Designing an antibody Fv against a Brevibacillus response regulator

A lysine on a target strand offers a binder both a charged tip and a long hydrocarbon stem. It belongs to a site spanning helices, strands and loops in a Brevibacillus response regulator, a protein with CheY-like receiver and winged-helix DNA-binding domains, possibly shown here only in part.

Target sequence: MNSTVDNMKISLGEDCYLDIEQEVIVKDGMERALSRTMFKVLRYLAEKMGEERTPTELIRRGWGKNSTIQKDALYVVIKRIRERLEDDPSKPQCLVSNYGKGYVLYPRKKKKALSK

Starting Fv: VH: DVQLQESGPSLVKPSQTLSLTCSVTGDSITDHGGSWIRKFPGNRLEYMGYVLYDGSAGYNPSLKSRISITRDTSKNQYYLDLNSVTTEDTATYYCANNSLHYWGQGTLVTVSA VL: DIVLTQSPATLSVTPGNSVSLSCRASQSVNMALHWYQQKSHESPRLLIKATFLRNSGIPSRFSGSGSGTDFTLSINSVETEDFGMYFCQQTSGEIYTFGGGTKLEIK

In silico complex, binder last:
Amino acid sequence: MNSTVDNMKISLGEDCYLDIEQEVIVKDGMERALSRTMFKVLRYLAEKMGEERTPTELIRRGWGKNSTIQKDALYVVIKRIRERLEDDPSKPQCLVSNYGKGYVLYPRKKKKALSK
Amino acid sequence: DVQLQESGPSLVKPSQTLSLTCSVTGDSITDHGGSWIRKFPGNRLEYMGYVLYDGSAGYNPSLKSRISITRDTSKNQYYLDLNSVTTEDTATYYCANNSLHYWGQGTLVTVSA
Amino acid sequence: DIVLTQSPATLSVTPGNSVSLSCRASQSVNMALHWYQQKSHESPRLLIKATFLRNSGIPSRFSGSGSGTDFTLSINSVETEDFGMYFCQQTSGEIYTFGGGTKLEIK
């Protein structure tokens, strides 16, 4: 059943969504658990899909406004999100780094066999 | 609410350094980076480079030996220095945030003897 | 460098008709392809981000499609305020690049 207008589910692209209530990624029908911090960071990215978020913005969202958390901790969280979200976590297509500028979330697009 | 505005000379002589300032209002640049873009006569856009929130920068290889992009968070400003200009550097210069969502109004800089 | 080739260079259209503008990348940019409008004496205005996501405040007559190397901006029922330059731009590389632009003009 689809979520209410209050966004119980946020699409992450083809056969992939974020379940707000359960705090999981549902990908190809399989639930993938998120820590509280992973959920906060991913939700923030998903609310403005296609928009760049700086490391500072993501740290503030995940750990709070007055956090002294360093980018290394964010990197670990991003890696863990990719492990759950990406078809190939070593070659991210959804949660993409922009050369130190930040991170952008793109909608998942499943590769299909083409005429070639 | 975020606004960017370029300032600097409108005329620069060949071989001189073009120096422009981008003033940002409506938000602090402490957590953000800035980019410089130029539009040549004939409507060709060129991304010149960027500075990140931590002060590191990256430059278009075509300009790398001549360009410097910096920032000053206490003045809430980004800067562009382009050395050894020629008439081919005549363009409208824009500053923008790094996602290119917010742009300044642009400033025309003419390079002529 | 990732080269973006836009076609046609100029597109003449009667208001009320629909048009499509093409952008082709020299290598895959995945979904990191964006569209800008620039009118005379104005700065560029972001229309479409990430191939098909309309920027805030952009009318629904603008839509984007494509992936990888071939991208399209569609304008249904062109209005007089839509005339101007349109640029595609990629953020797949460290150094962004723009297409050469398509001028949309009244027929």

All structures and binding changes here are computed from modelled interfaces, not measured. HC and LC mark the binder's heavy and light chains, and numbering runs sequentially along each chain. Each trial modifies the template, the best design so far.

Trial 1. HC Y50Q replaces a ring lying against that lysine, target K101. The variant is predicted to perform far worse than the template. No reliable binding arrangement emerges, so any reason is tentative: glutamine may lack the broad face that the lysine favors.

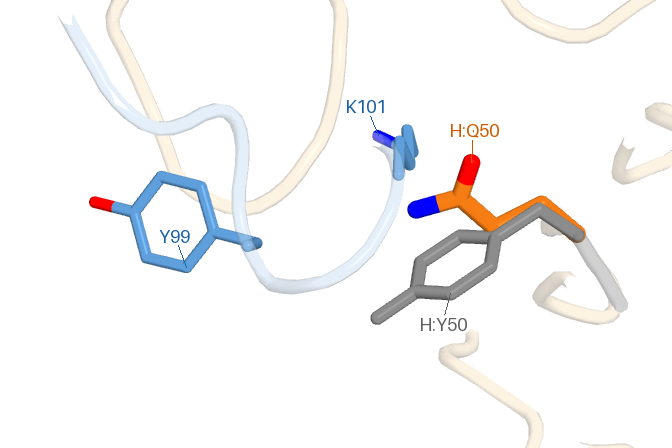
HC Y50Q, overlaid on the earlier pose near target Y99 and K101, with the old side chain gray, the new orange and target residues blue. Dashes in these pictures mark polar contacts in a single prediction; the description keeps to bonds found in a majority of the models.

Trial 2. HC L52N/H101K changes a leucine touching target G100 and K101, and a histidine with no steady partner. With these swaps, predicted affinity rises, and both are kept. HC N52 still touches target K101, and HC S99 gains a hydrogen bond to target E52's backbone. HC K101 forms a salt bridge with target E51, which plausibly outweighs its nearness to positive target K48, though neither swap is tested alone.

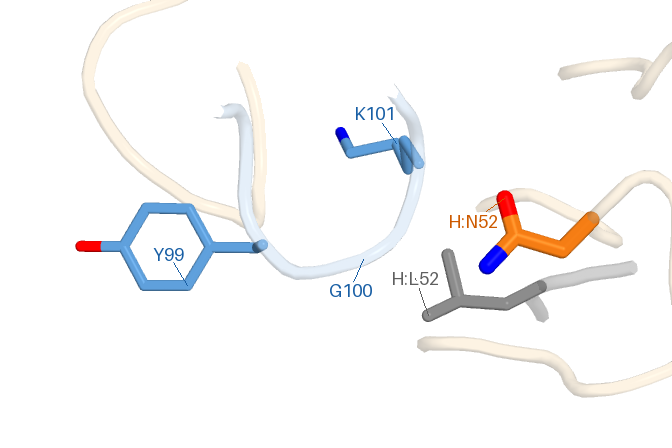
HC L52N beside target Y99, G100 and K101.

Trial 3. HC D31E/LC A32M alters an aspartate engaging target T54, T56 and R60, and an alanine against target Y106. The pair lowers modelled affinity sharply. LC M32 additionally reaches target V96, and HC E31 keeps the R60 salt bridge, but backbone hydrogen bonds to target T54 and E52 vanish. Either longer side chain may displace the binder.

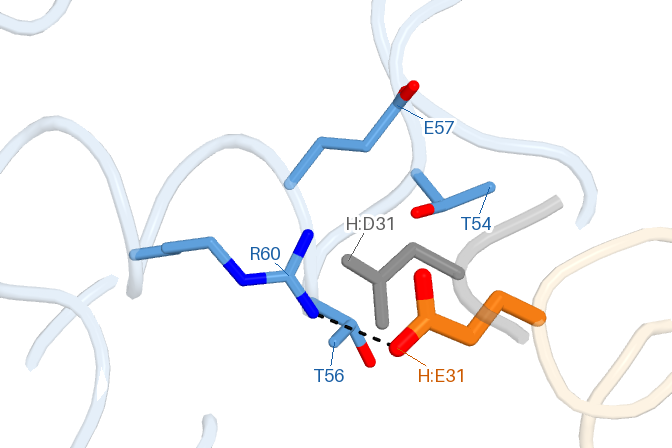
HC D31E with target T54, T56, E57 and R60.

Trial 4. HC N98S/LC T91S changes an asparagine grazing target E52 and a threonine hydrogen-bonded to target Y106. This variant is predicted to outperform the template and replaces it. HC S98 now hydrogen-bonds to E52, while LC S91 preserves the Y106 bond. The added bond may explain the gain, but either swap could contribute.

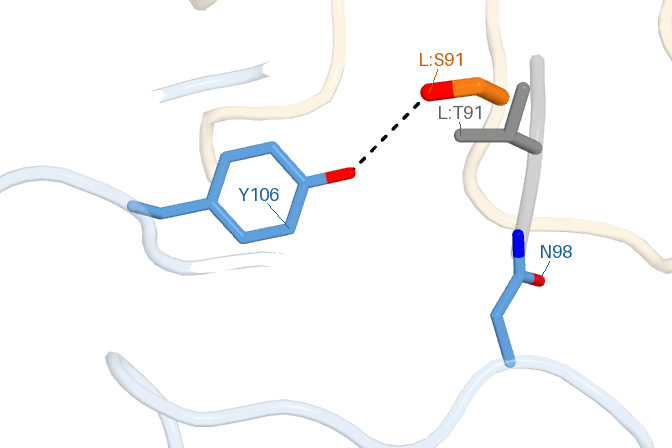
LC T91S near target N98 and Y106.

Trial 5. HC Y50V exchanges the ring against target K101 for a short, branched side chain. Predicted affinity falls. Valine still touches the lysine, but neighboring contacts shift, and HC S99 loses its bond to target E52's backbone. With trial 1, this suggests that the lysine prefers an aromatic face.

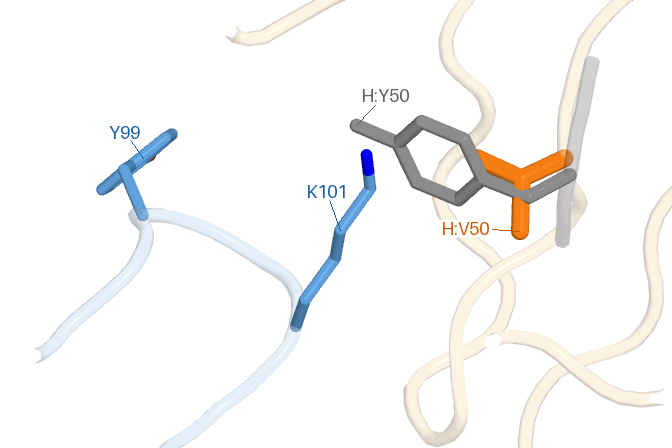
HC Y50V near target Y99 and K101.

Trial 6. LC A32S/E94S changes the alanine against target Y106 and a glutamate that touches target Y99 and makes a backbone hydrogen bond with target K101. These swaps greatly lower computed affinity. LC S32 hydrogen-bonds to Y106, and LC S94 keeps the K101 bond, but its Y99 contact goes, as do bonds to target E52 and N98. One new hydroxyl bond apparently cannot compensate.

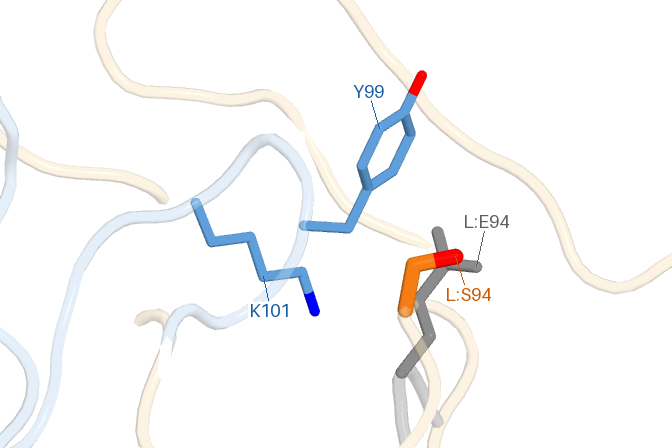
LC E94S beside target Y99 and K101.

Trial 7. HC S99L/LC M31F replaces the serine bonded to target E52's backbone and a methionine against target Y106. The variant is expected to perform much worse than the template. Leucine touches target E51 and E52 without hydrogen bonding, phenylalanine meets target Q93 instead, and LC A32 also loses Y106. Either disruption could be costly.

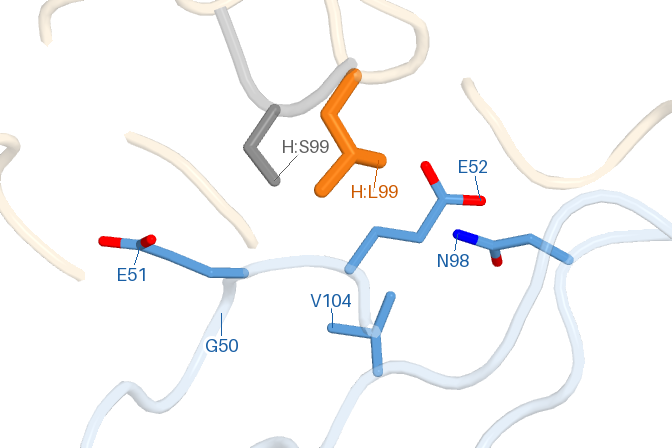
HC S99L among target G50, E51, E52, N98 and V104.

Trial 8. HC S98H enlarges the serine hydrogen-bonded to target E52. Modelled affinity falls. Histidine retains that bond and reaches target K101, but HC S99 loses its bond to E52's backbone and LC Y96 its bond to target N98. The ring probably crowds its neighbors.

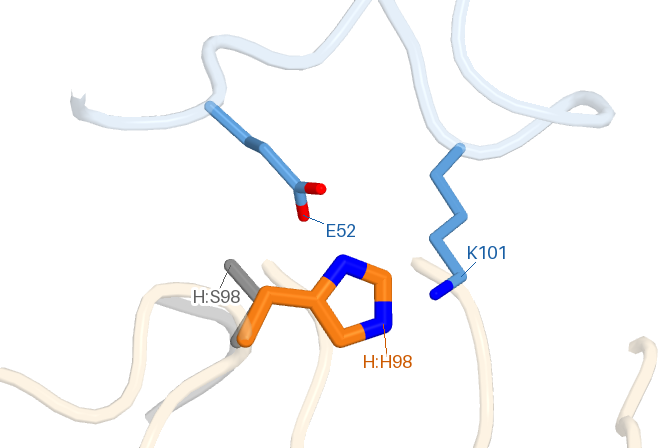
HC S98H with target E52 and K101.

Trial 9. LC N30Q/L53T changes an asparagine skimming target Q93 and a leucine resting on target M49. The pair lowers predicted affinity. Glutamine contacts Q93 more fully, while threonine scarcely reaches M49. Lost hydrophobic contact with the methionine is a plausible cause, though it is not isolated.

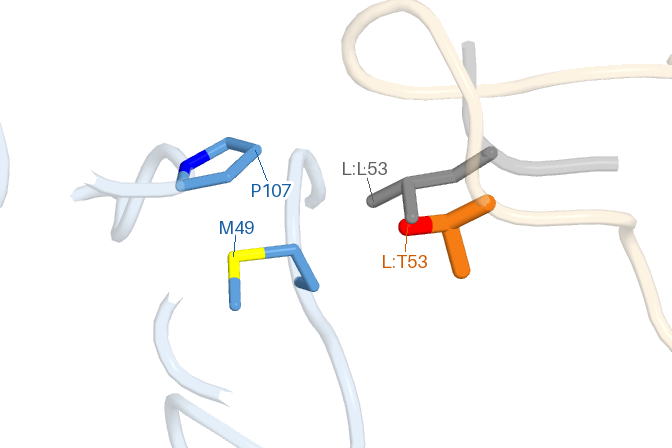
LC L53T near target M49 and P107.

Trial 10. LC K49D/S92R replaces a framework lysine salt-bridged to target E51 and a serine brushing target Y99. The variant is predicted to fare far worse than the template. The model cannot place it dependably. Aspartate would be expected to repel E51, although the bulky arginine may also interfere.

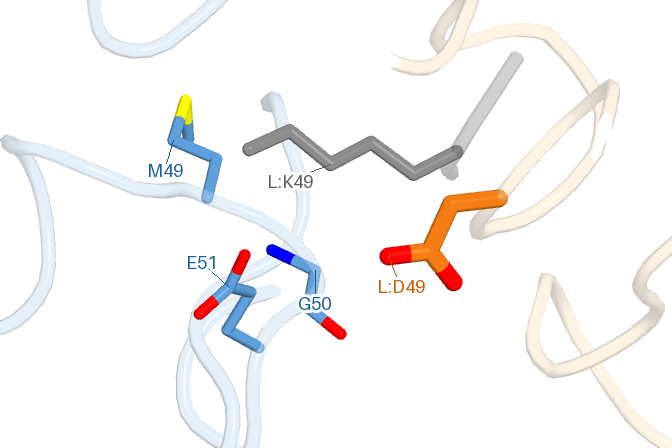
LC K49D by target M49, G50 and E51.

Trial 11. LC A50W/F52A changes an alanine against target Y106 and a phenylalanine against target P107. Computed affinity drops steeply. Tryptophan contacts target G50, V96, V104 and Y106, but LC A52 loses P107, LC A32 loses Y106, and LC L53 leaves target M49. The large ring may make its contacts at its neighbors' expense.

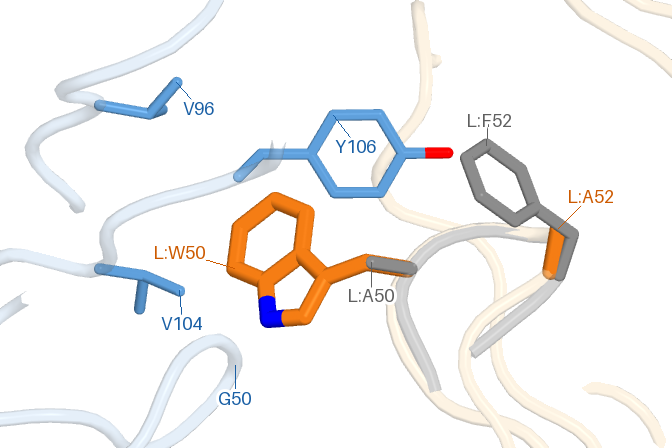
LC A50W/F52A with target G50, V96, V104 and Y106, the old binder overlaid on the new pose.

Trial 12. HC Y53K/LC Y96W replaces two tyrosines: the first rests on target T54 and P55 and hydrogen-bonds to target K71, while the second bonds to target N98 and K101. The pair greatly lowers predicted affinity. The binding geometry becomes uncertain, perhaps because both hydroxyls are gone and a positive charge would approach K71.

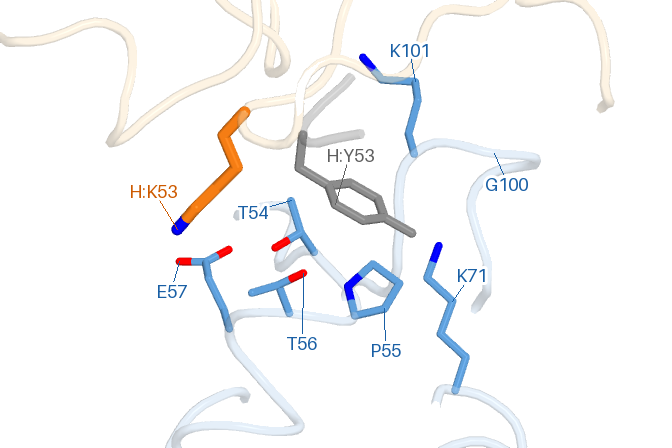
HC Y53K with target residues including T54, P55 and K71.

Trial 13. HC N52L/LC Y96H restores the original leucine beside target K101 and changes the tyrosine bonded to target N98 and K101. The variant is modelled as far worse than the template. Leucine maintains contact with K101, but histidine makes neither hydrogen bond. It is probably too short, though the reversion may share responsibility.

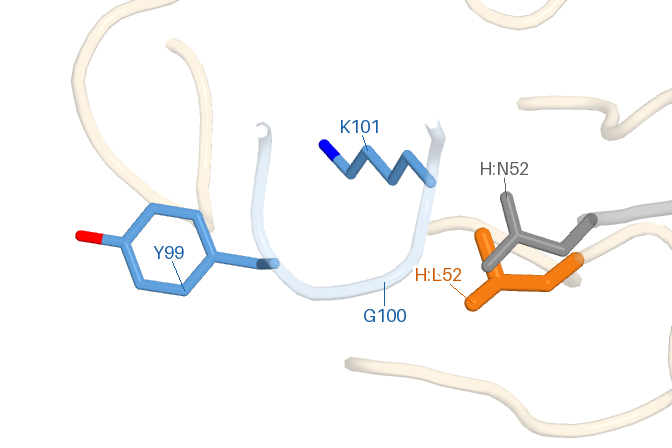
HC N52L beside target Y99, G100 and K101.

Trial 14. HC S98K puts a positive charge in place of the serine bonded to target E52. Predicted affinity falls sharply. A salt bridge with E52 forms, but LC Y96 loses its bonds to target N98 and K101. As with histidine, a larger side chain seems to disrupt the surrounding network, even with a complementary charge.

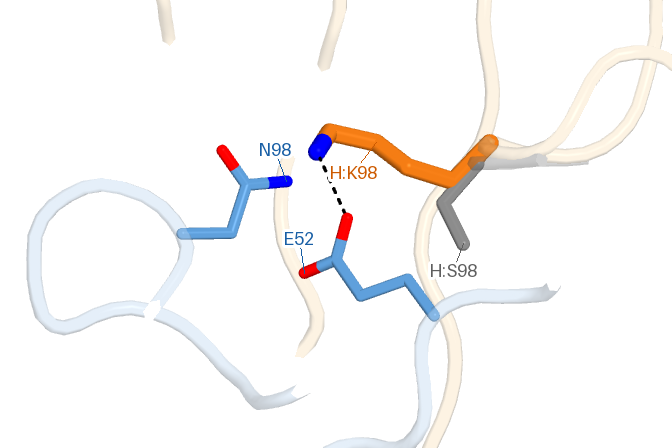
HC S98K near target E52 and N98.

Trial 15. HC Y53R replaces the tyrosine touching target T54 and P55 and bonded to target K71. It lowers expected affinity greatly. Arginine retains P55 but brings its charge close to K71, and HC D31 loses its backbone bond to T54. Repulsion in place of a hydrogen bond would fit trial 12 as well.

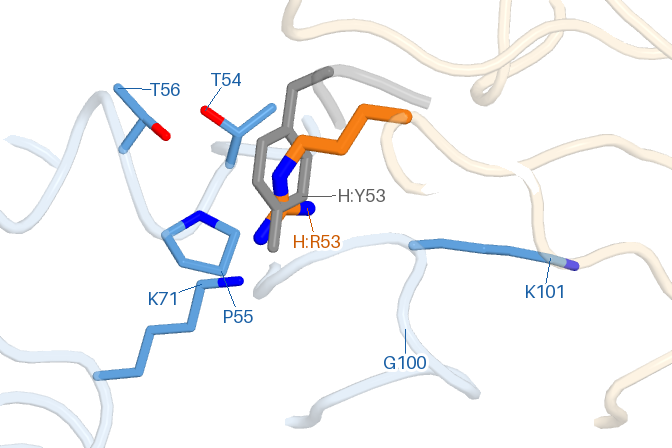
HC Y53R with target residues including T54, P55 and K71.

Trial 16. HC S99L, now alone, replaces the serine bonded to target E52's backbone. The variant is predicted to perform far worse than the template. Leucine again touches target E51 and E52 without that bond, and HC H32 loses target E57. This swap suffices for a large loss, probably because a bulky nonpolar group suits the acidic loop poorly.

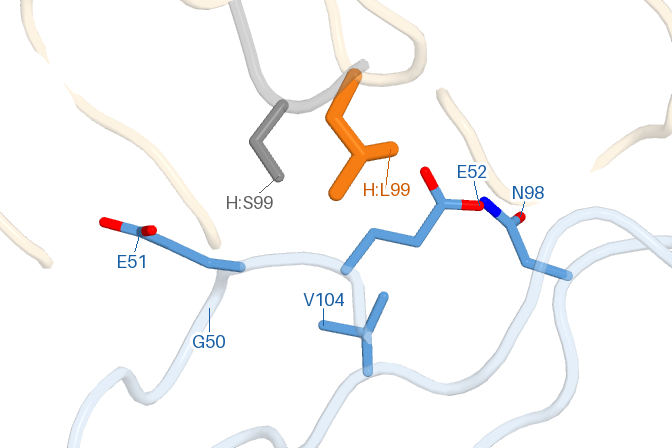
HC S99L among target G50, E51, E52, N98 and V104.

Trial 17. LC F52I replaces the ring against target P107 with a branched aliphatic side chain. Predicted affinity rises, and the swap is kept. Isoleucine touches the same proline; it may fit more snugly, but the contacts do not explain the gain.

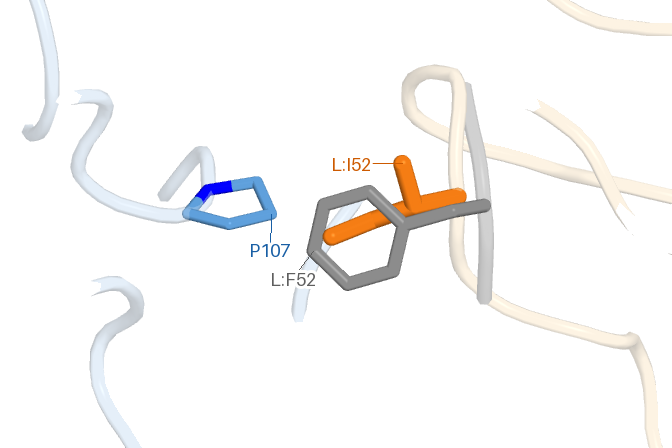
LC F52I beside target P107.

The best design overall carries HC L52N/N98S/H101K and LC F52I/T91S. It is predicted to bind far better than the starting Fv, with a confidently modelled interface.

Final Fv: VH: DVQLQESGPSLVKPSQTLSLTCSVTGDSITDHGGSWIRKFPGNRLEYMGYVNYDGSAGYNPSLKSRISITRDTSKNQYYLDLNSVTTEDTATYYCANSSLKYWGQGTLVTVSA VL: DIVLTQSPATLSVTPGNSVSLSCRASQSVNMALHWYQQKSHESPRLLIKATILRNSGIPSRFSGSGSGTDFTLSINSVETEDFGMYFCQQSSGEIYTFGGGTKLEIK

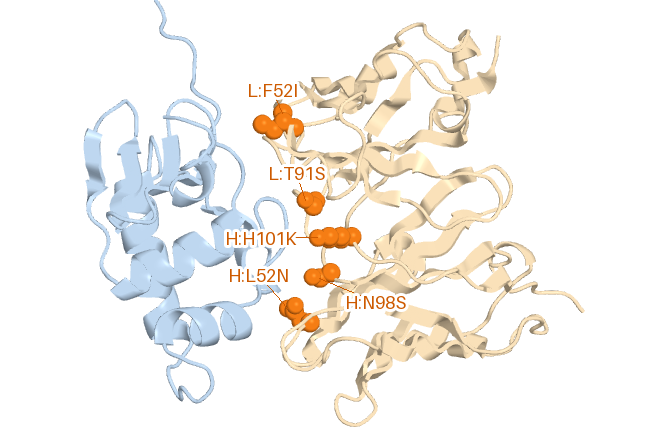
The final complex, with the target pale blue, the binder pale orange and side chains changed from the start as orange spheres.

What does this target want? At its acidic loop, the predictions favor lysines at HC 101 and LC 49 for target E51, and small hydrogen-bonding serines at HC 98 and 99 for target E52. They favor tyrosines facing target lysines: HC Y50 and LC Y96 at K101, and HC Y53 at K71. HC D31 supplies a short acidic partner for target R60, and LC E94 covers target Y99.

Around target Y106, the favored design keeps small residues, LC A32, A50 and S91, alongside LC M31. Aliphatic LC I52 and L53 cover target P107 and M49. Several of these preferences rest on paired swaps and are less certain.

The predictions argue against bulk at HC 98 or 99, positive charge at HC 53, and removing the ring at HC 50. More tentatively, they disfavor an acid at LC 49 and larger residues at LC 32 or 50. A new contact is a poor bargain when it breaks the hydrogen bonds around it.